# Designing a minibinder against a Colletotrichum cyclin

The target was a cyclin, or possibly one domain of it, from the Colletotrichum acutatum species complex. The site combined aromatic side chains with charged ones, spread over helices and the loops beside them. Nothing was measured: every structure and outcome here was predicted by computer.

Target sequence: MPDMSRFPDGIREMRPDIVRHLQVAHAMLGLLPETLFLSVNIVDRFCCEQSFCGEAYYKLIGCTALWIASKYIEAKGRVPSLKRLMQFIPEGYYRDERFFIRLEMDILTELK

Starting minibinder, 73 residues: MSLEEKLRKLIKKFSKGEINYVAATVAILELAAKHPKKVAKIIKESGLKAPKSKTGKEMFKIFKELLKEILKK

A model of the two together, with the target as the first chain:
């Protein structure tokens, strides 16, 4: 269990649901276990650096982290499309490809 | 915190680049979807100021586009 004392309060309450969401997406996409572990690590590390994190934003981080992890771990043909990943986000206005592209850049900048 | 206080704080942080642009955009759009008339009034009163950075300006354009769609309804 990562050290939750460093997380904003809202993240602690939402994390079990977000991890469960990632587990479901990972299983349905048929990705390697290493991809899931890396995605959770990316989520935790990025969220420690955030001053604000609502539920919708946290879900976007989760799916973006899974996408990043897939590109690092999976064979090129096994990396899911962004369109497919977005199907794990509830329908709505933030289900927008441009958010995932921007968020990927933000995460990679923060962590790399 | 009231809707007005929450929204004004988010708008200010967005404009100043003090919060992740995706985070601020999603939060404001969620409020707009739930309370379109109130959010429209508050935004009209406080105005929207684009961030100074290139990235902020790009995200601000996307934000305005999506906000307009939500508030049109």
């Amino acid at each position: 269990m990562p050290d939750m004392s460093r997380f904003p309060d809202g993240i602690r309450e939402m994390r079990p649901d977000i991890v469960r969401h990632l587990q479901v997406a990972h299983a349905m996409l048929g990705l390697l276990p290493e991809t899931l572990f890396l995605s959770v690590n990316i989520v935790d590390r990025f969220c420690c650096e955030q001053s604000f994190c609502g539920e919708a934003y946290y879900k976007l981080i989760g799916c973006t982290a899974l996408w990043i992890a897939s590109k690092y771990i999976e064979a090129k043909g096994r990396v899911p499309s962004l369109k497919r990943l977005m199907q794990f986000i509830p329908e709505g206005y933030y289900r927008d490809e441009r958010f995932f592209i921007r968020l990927e850049m933000d995460i990679l900048t923060e962590l790399k | 915190m009231s809707l007005e206080e929450k929204l004004r704080k988010l708008i200010k942080k967005f404009s100043k680049g003090e919060i992740n642009y995706v985070a601020a955009t999603v939060a404001i759009l969620e409020l707009a979807a739930k309370h379109p008339k109130k959010v429209a009034k508050i935004i009209k009163e406080s105005g929207l100021k684009a961030p100074k950075s290139k990235t902020g300006k790009e995200m601000f354009k996307i934000f305005k586009e999506l906000l307009k769609e939500i508030l049109k309804k």

The binder initially met the target through helix 2, the loop before it, and helix 4. Each variant was built on, and compared with, the best design so far, called the template. All mutations were in the binder.

## The faces of helices 2 and 4

When the binder carried E30->K + T55->I, its predicted affinity fell sharply. Binder E30 had rested against target Y94, and binder T55 against target R102. The variant reversed one charge and removed a hydroxyl, but it could not be placed reliably on the target, so neither effect could be traced.

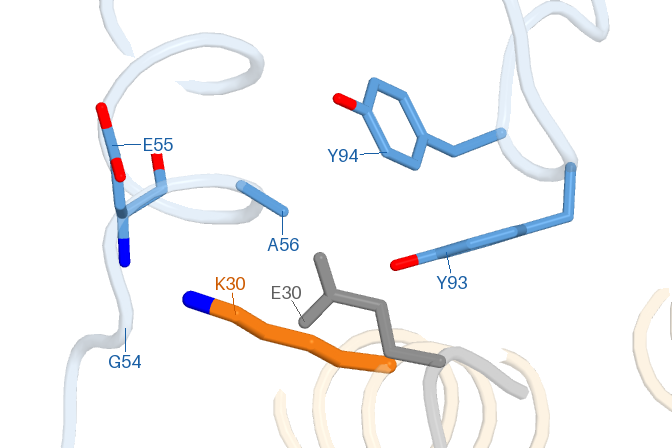
E30->K near target E55, A56 and Y94, with the old side chain gray, the new one orange and target residues blue. Each close-up shows one of several predicted models, with close polar atoms joined by dashes; the text counts only contacts that most of the models share.

Relative to the template, N20->D + L66->I made a far poorer binder in the model, with no trustworthy bound arrangement. Binder N20 had hydrogen-bonded to target Y57 and D106, while binder L66 lay against target F99. Aspartate lacks asparagine's donor group and might have repelled target D106, although the second mutation could also have contributed.

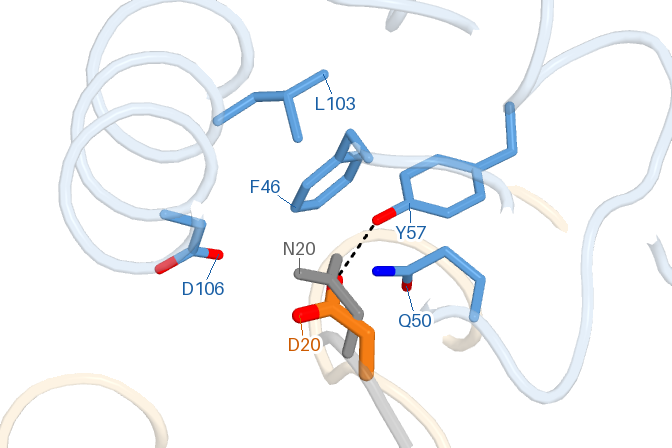
N20->D near target Y57, L103 and D106.

As for T25->V + L66->K, the binder ended up with better predicted binding. Valine kept position 25 against target F99, offering the ring a methyl in place of a hydroxyl. Binder K66 gave up leucine's contact with that ring, lay along target Y93 and D96, and formed a salt bridge with D96, despite the like charge of target R98 nearby. Either change might have supplied the gain, and both entered the template.

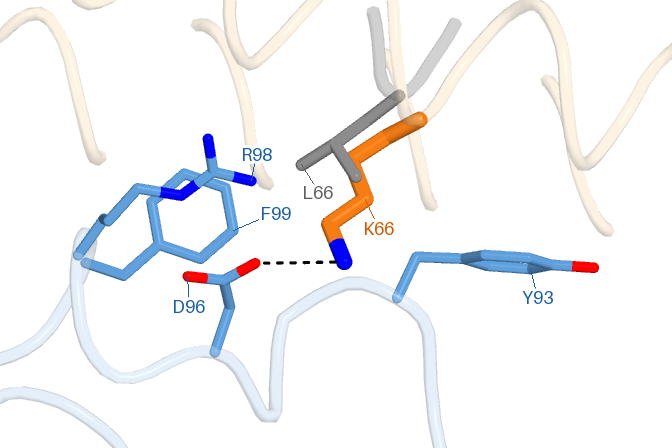
L66->K among target Y93, D96, R98 and F99.

M59->R + E69->F + I70->F + K73->F sent predicted binding far below the template's, leaving the docking uncertain. Binder M59 had touched target F99 and R102, so arginine there risked charge repulsion. The other positions had all met target Y93, binder K73 through a hydrogen bond that phenylalanine's side chain cannot make.

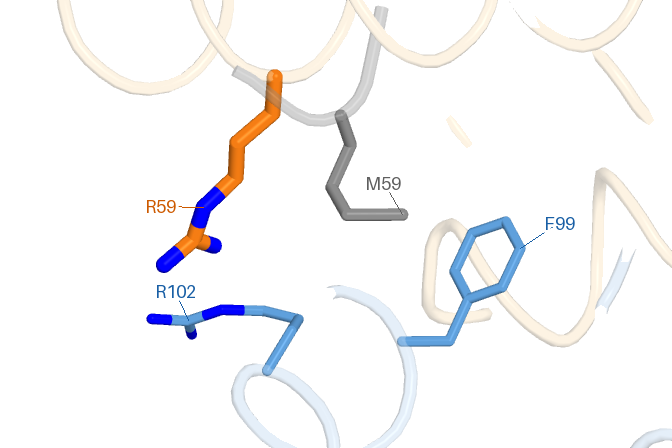
M59->R near target F99 and R102, with the variant laid onto the earlier design's pose.

Once V25->M + L29->R + E30->L + K73->D were introduced, the binder was predicted to be much weaker. Binder V25 had sat against target F99, binder L29 had grazed target Y93 and F99, and binder E30 had touched target A56. The hydrogen bond from binder K73 to target Y93 was also at stake. No dependable complex emerged to show which change mattered.

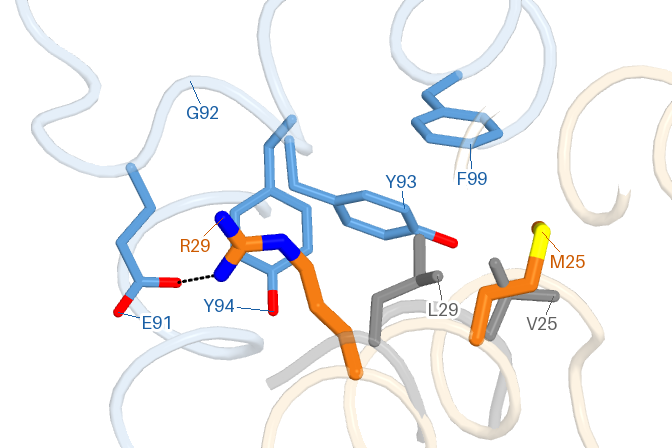
L29->R and V25->M near target Y93, Y94 and F99.

With E30->Q + T55->M + M59->E + I70->T, computed affinity dropped steeply, and the binder's placement was unresolved. Beyond altering binder contacts with target A56 and R102, the variant put polar groups where binder M59 and I70 had covered target F99 and Y93. Poorer nonpolar packing was one possible cause.

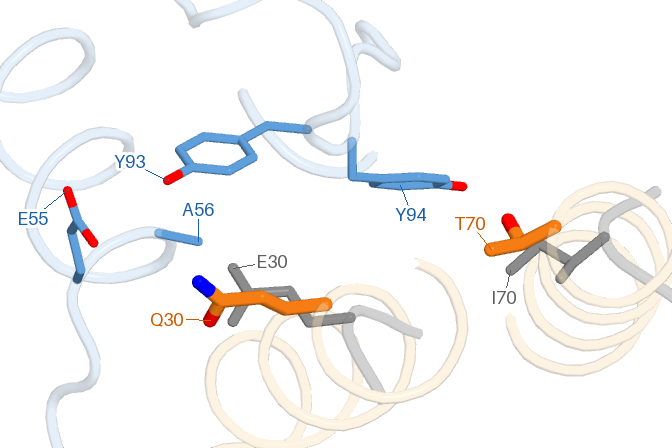
E30->Q and I70->T near target A56, Y93 and Y94.

## The F52 loop and the polar contacts

Compared with the template, L3->F + K9->E + A27->G + K73->Q gave a better predicted binder. Positions 3 and 9 made no lasting target contact before or after. Binder G27 only brushed target F52, which alanine had rested on, and binder Q73 preserved the hydrogen bond to target Y93. Elsewhere, binder V26 gained contact with target L60 and F99, while binder E30 approached the like-charged target E55. Helix 2 may have settled more snugly, though no single mutation could be credited. All four were carried forward.

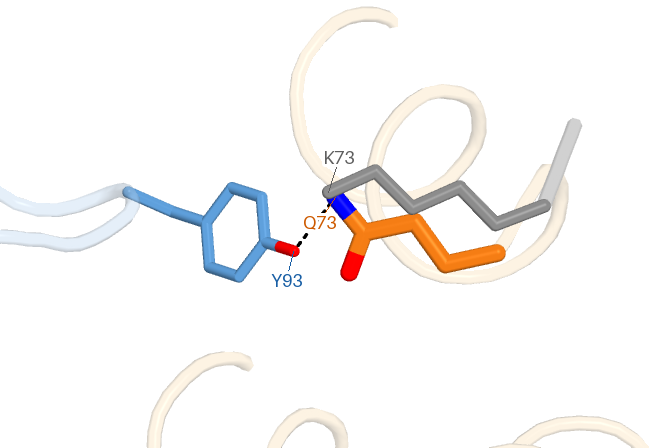
K73->Q beside target Y93.

In the case of L10->H + E65->T, modelled binding ended up far worse. Histidine still met target F52, as leucine had, but the short, neutral threonine lost the salt bridge from binder E65 to target R98. That loss plausibly outweighed new contacts from binder K66 to target F99 and the Y93 backbone, though the histidine might have shared the blame.

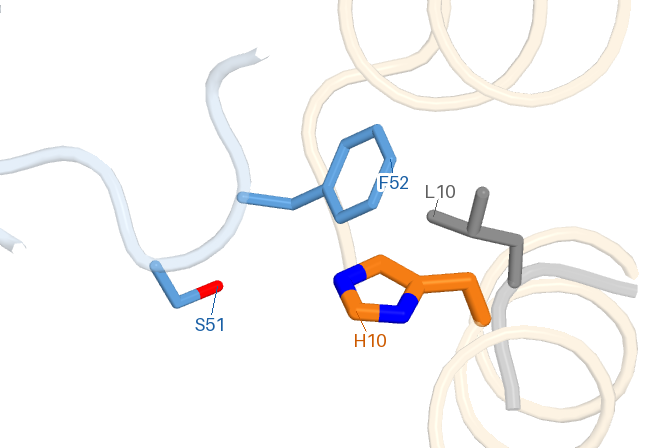
L10->H beside target S51 and F52.

N20->V + I70->Y put predicted binding far down against the template. Binder V20 touched target D106 but could not reproduce asparagine's hydrogen bonds to it and to target Y57, a likely cost. Binder Y70 stayed against target Y93, while binder V26 lost contact with target L60.

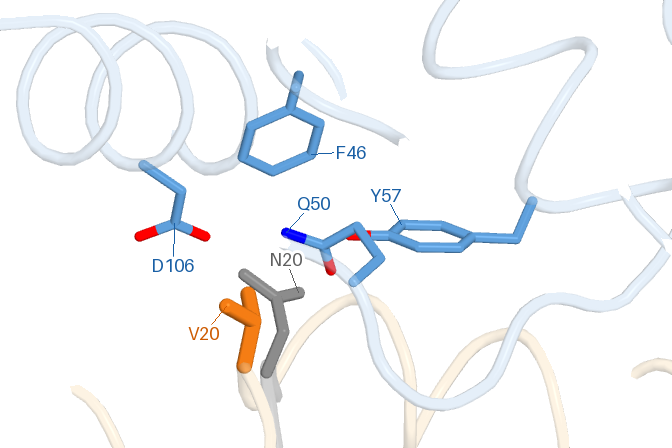
N20->V near target Y57 and D106.

After I19->T + E65->R were introduced, the binder became much weaker in the prediction. Threonine gave up isoleucine's contact with target F52, and arginine turned the salt bridge with target R98 into a meeting of positive charges. Binder E30 also left target Y94. Added contacts from binder N20 and K66 apparently did not compensate.

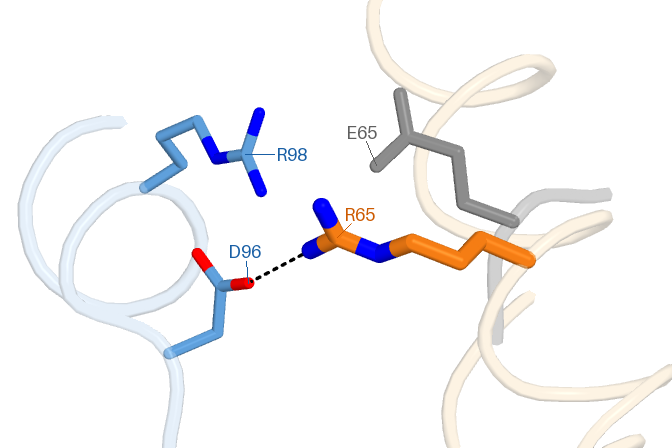
E65->R near target D96 and R98.

When the binder carried L10->M + L29->V + E30->K + A33->Y, its expected affinity fell a long way. Methionine kept the contact with target F52. Binder V29 lay against target Y93 and Y94, and binder Y33 against target Y93, where the old residues had made only glancing contacts in this aromatic patch. Lysine removed the like-charge pairing with target E55, but also lost binder E30's hydrogen bond to the target A56 backbone. Binder V26 slipped off target L60 and F99, suggesting that peripheral gains came at the expense of central packing.

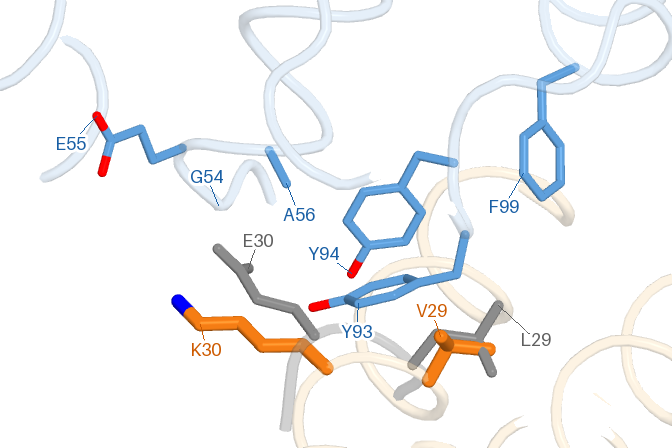
E30->K and L29->V near target E55, A56, Y93, Y94 and F99.

Relative to the template, K6->D + L10->Y + E65->L + I70->V made a far poorer predicted binder. Binder Y10 and V70 retained contact with target F52 and Y93, respectively. However, position 6 left target F52, binder Q73 lost its hydrogen bond to target Y93, and leucine abolished the salt bridge to target R98. A third replacement of binder E65 had thus accompanied a large decline, always alongside other mutations.

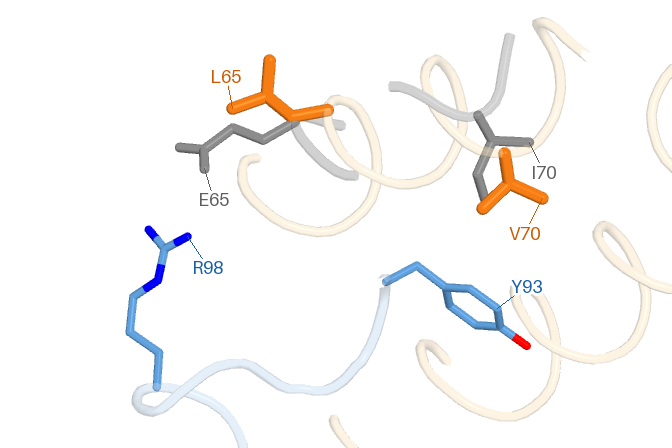
I70->V and E65->L near target Y93 and R98.

## Around the target's tyrosines and F99

As for K6->I + N20->H + V25->I + I70->F, the binder ended up binding worse in the model. Binder H20 kept the hydrogen bonds to target Y57 and D106 and added packing on target L103 and D106. Binder I25 and F70 stayed on target F99 and Y93, but position 6 lost target F52 and binder E30 lost target Y94. The retained hydrogen bonds might explain why the decline was milder than in the variants with aspartate or valine at position 20.

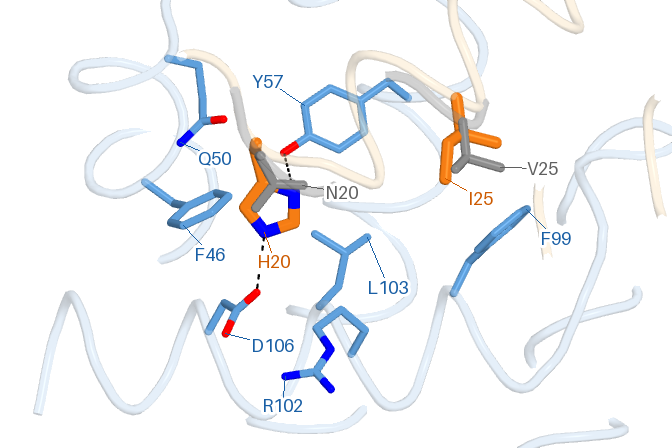
N20->H and V25->I near target Y57, F99, L103 and D106.

L29->K + K66->I + E69->K + Q73->N took computed binding far below the template's, with no credible pose. Isoleucine could not maintain binder K66's salt bridge to target D96. The variant also placed positive charges where binder L29 had skimmed target Y94 and F99 and binder E69 had met target Y93, and it shortened the side chain hydrogen-bonded to that tyrosine.

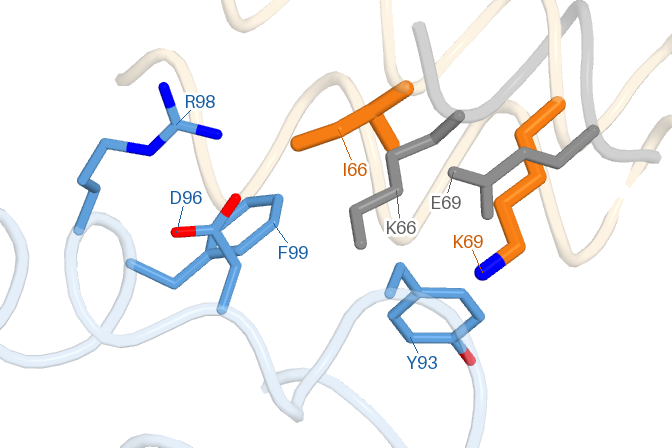
K66->I and E69->K near target Y93, D96 and R98.

Once V26->I + K66->G were introduced, the binder was predicted to be weaker. Isoleucine kept valine's contacts with target A56, Y57, L60, Y94 and F99. Glycine, which has no side chain and tends to destabilize helices, lost the packing and the salt bridge to target D96. Binder E69 and Q73 also disengaged from target Y93, and binder E30 from target Y94, so position 66 may have helped hold this edge in place.

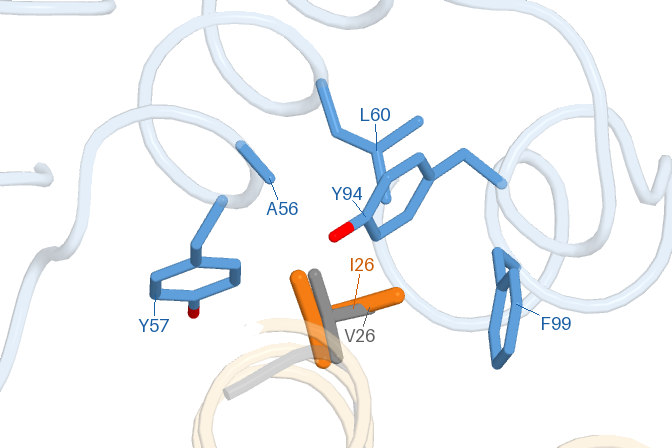
V26->I among target A56, Y57, L60, Y94 and F99.

## Helix 4 and the rim of the site

With F60->Y + F63->L in the binder, predicted affinity rose. Neither helix 4 position touched the target consistently, before or after, so the contacts did not explain the gain. An effect on the binder's own fold was possible. The pair joined the template.

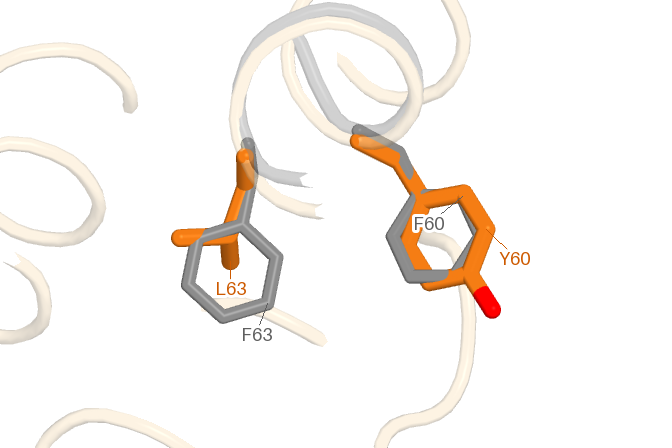
F60->Y and F63->L, with no target residue close enough to be drawn.

Against the template, L10->I + L29->R made a poorer binder in the prediction. Binder R29 formed a salt bridge with target E91, touched target Y93 and hydrogen-bonded to target Y94, and binder K13 and Y21 gained hydrogen bonds too. Yet positions 10 and 19 both left target F52, and positions 26 and 29 left target F99. The new polar contacts seemed not to repay the lost aromatic packing.

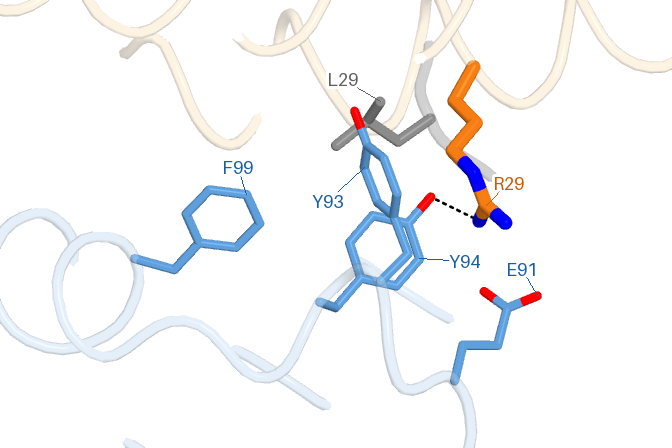
L29->R near target E91, Y93, Y94 and F99.

For V22->I + A23->R, predicted binding ended up far worse. Binder I22 added target F99 and L103 to valine's partners, Y57 and R102. Binder A23 had touched only target Y57, whereas arginine reached along target Q50, S51 and F52, hydrogen-bonding to the latter two. Meanwhile, binder I19, E30 and M59 lost target F52, A56 and F99, respectively. The larger side chains may have pushed the established interface out of position.

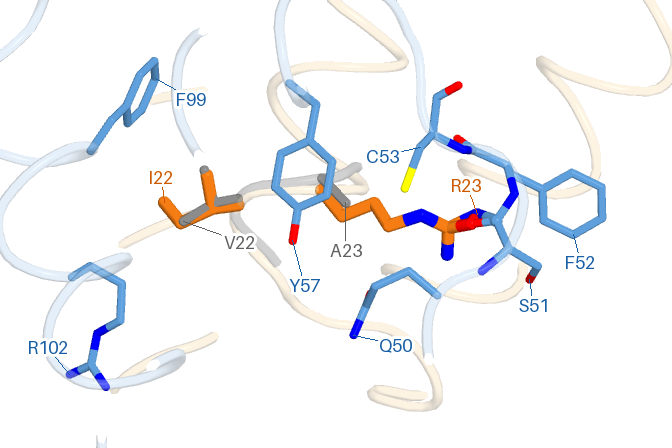
V22->I and A23->R near target S51, F52, Y57, F99 and R102.

## What the site favored

The best design carried L3->F + K9->E + T25->V + A27->G + F60->Y + F63->L + L66->K + K73->Q. It was predicted to bind far better than the starting design, with a confidently modelled interface.

Final sequence: MSFEEKLRELIKKFSKGEINYVAAVVGILELAAKHPKKVAKIIKESGLKAPKSKTGKEMYKILKEKLKEILKQ

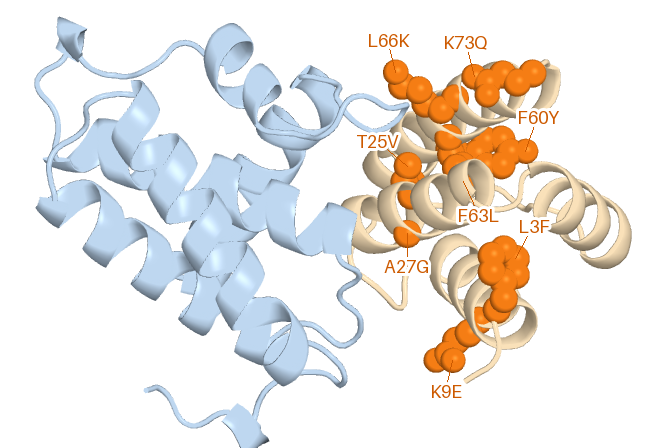
The final complex, with the target pale blue, the binder pale orange and side chains that differ from the start as orange spheres.

Because mutations always came in groups, preferences at single positions remained inferences. The predictions favored compact nonpolar side chains along helix 2: binder V22 and A23 on target Y57, binder V25 and L29 on target F99, and binder V26 among target A56, Y57, L60, Y94 and F99. Binder L10 and I19 covered target F52, while binder M59, I62 and I70 extended the nonpolar packing to target F99 and Y93.

Around this core, the predictions favored matched polar partners. Binder N20 hydrogen-bonded to target Y57 and D106, binder Q73 to target Y93, and binder E30 to the target A56 backbone. An acid at binder position 65 paired with target R98, and a base at 66 with target D96.

They argued against removing those salt bridges or hydrogen bonds, putting positive charge at binder positions 29, 30, 59 or 65, and enlarging positions 22 and 23 together. Added contacts were poorly rewarded when existing packing on target F52 or F99 was lost.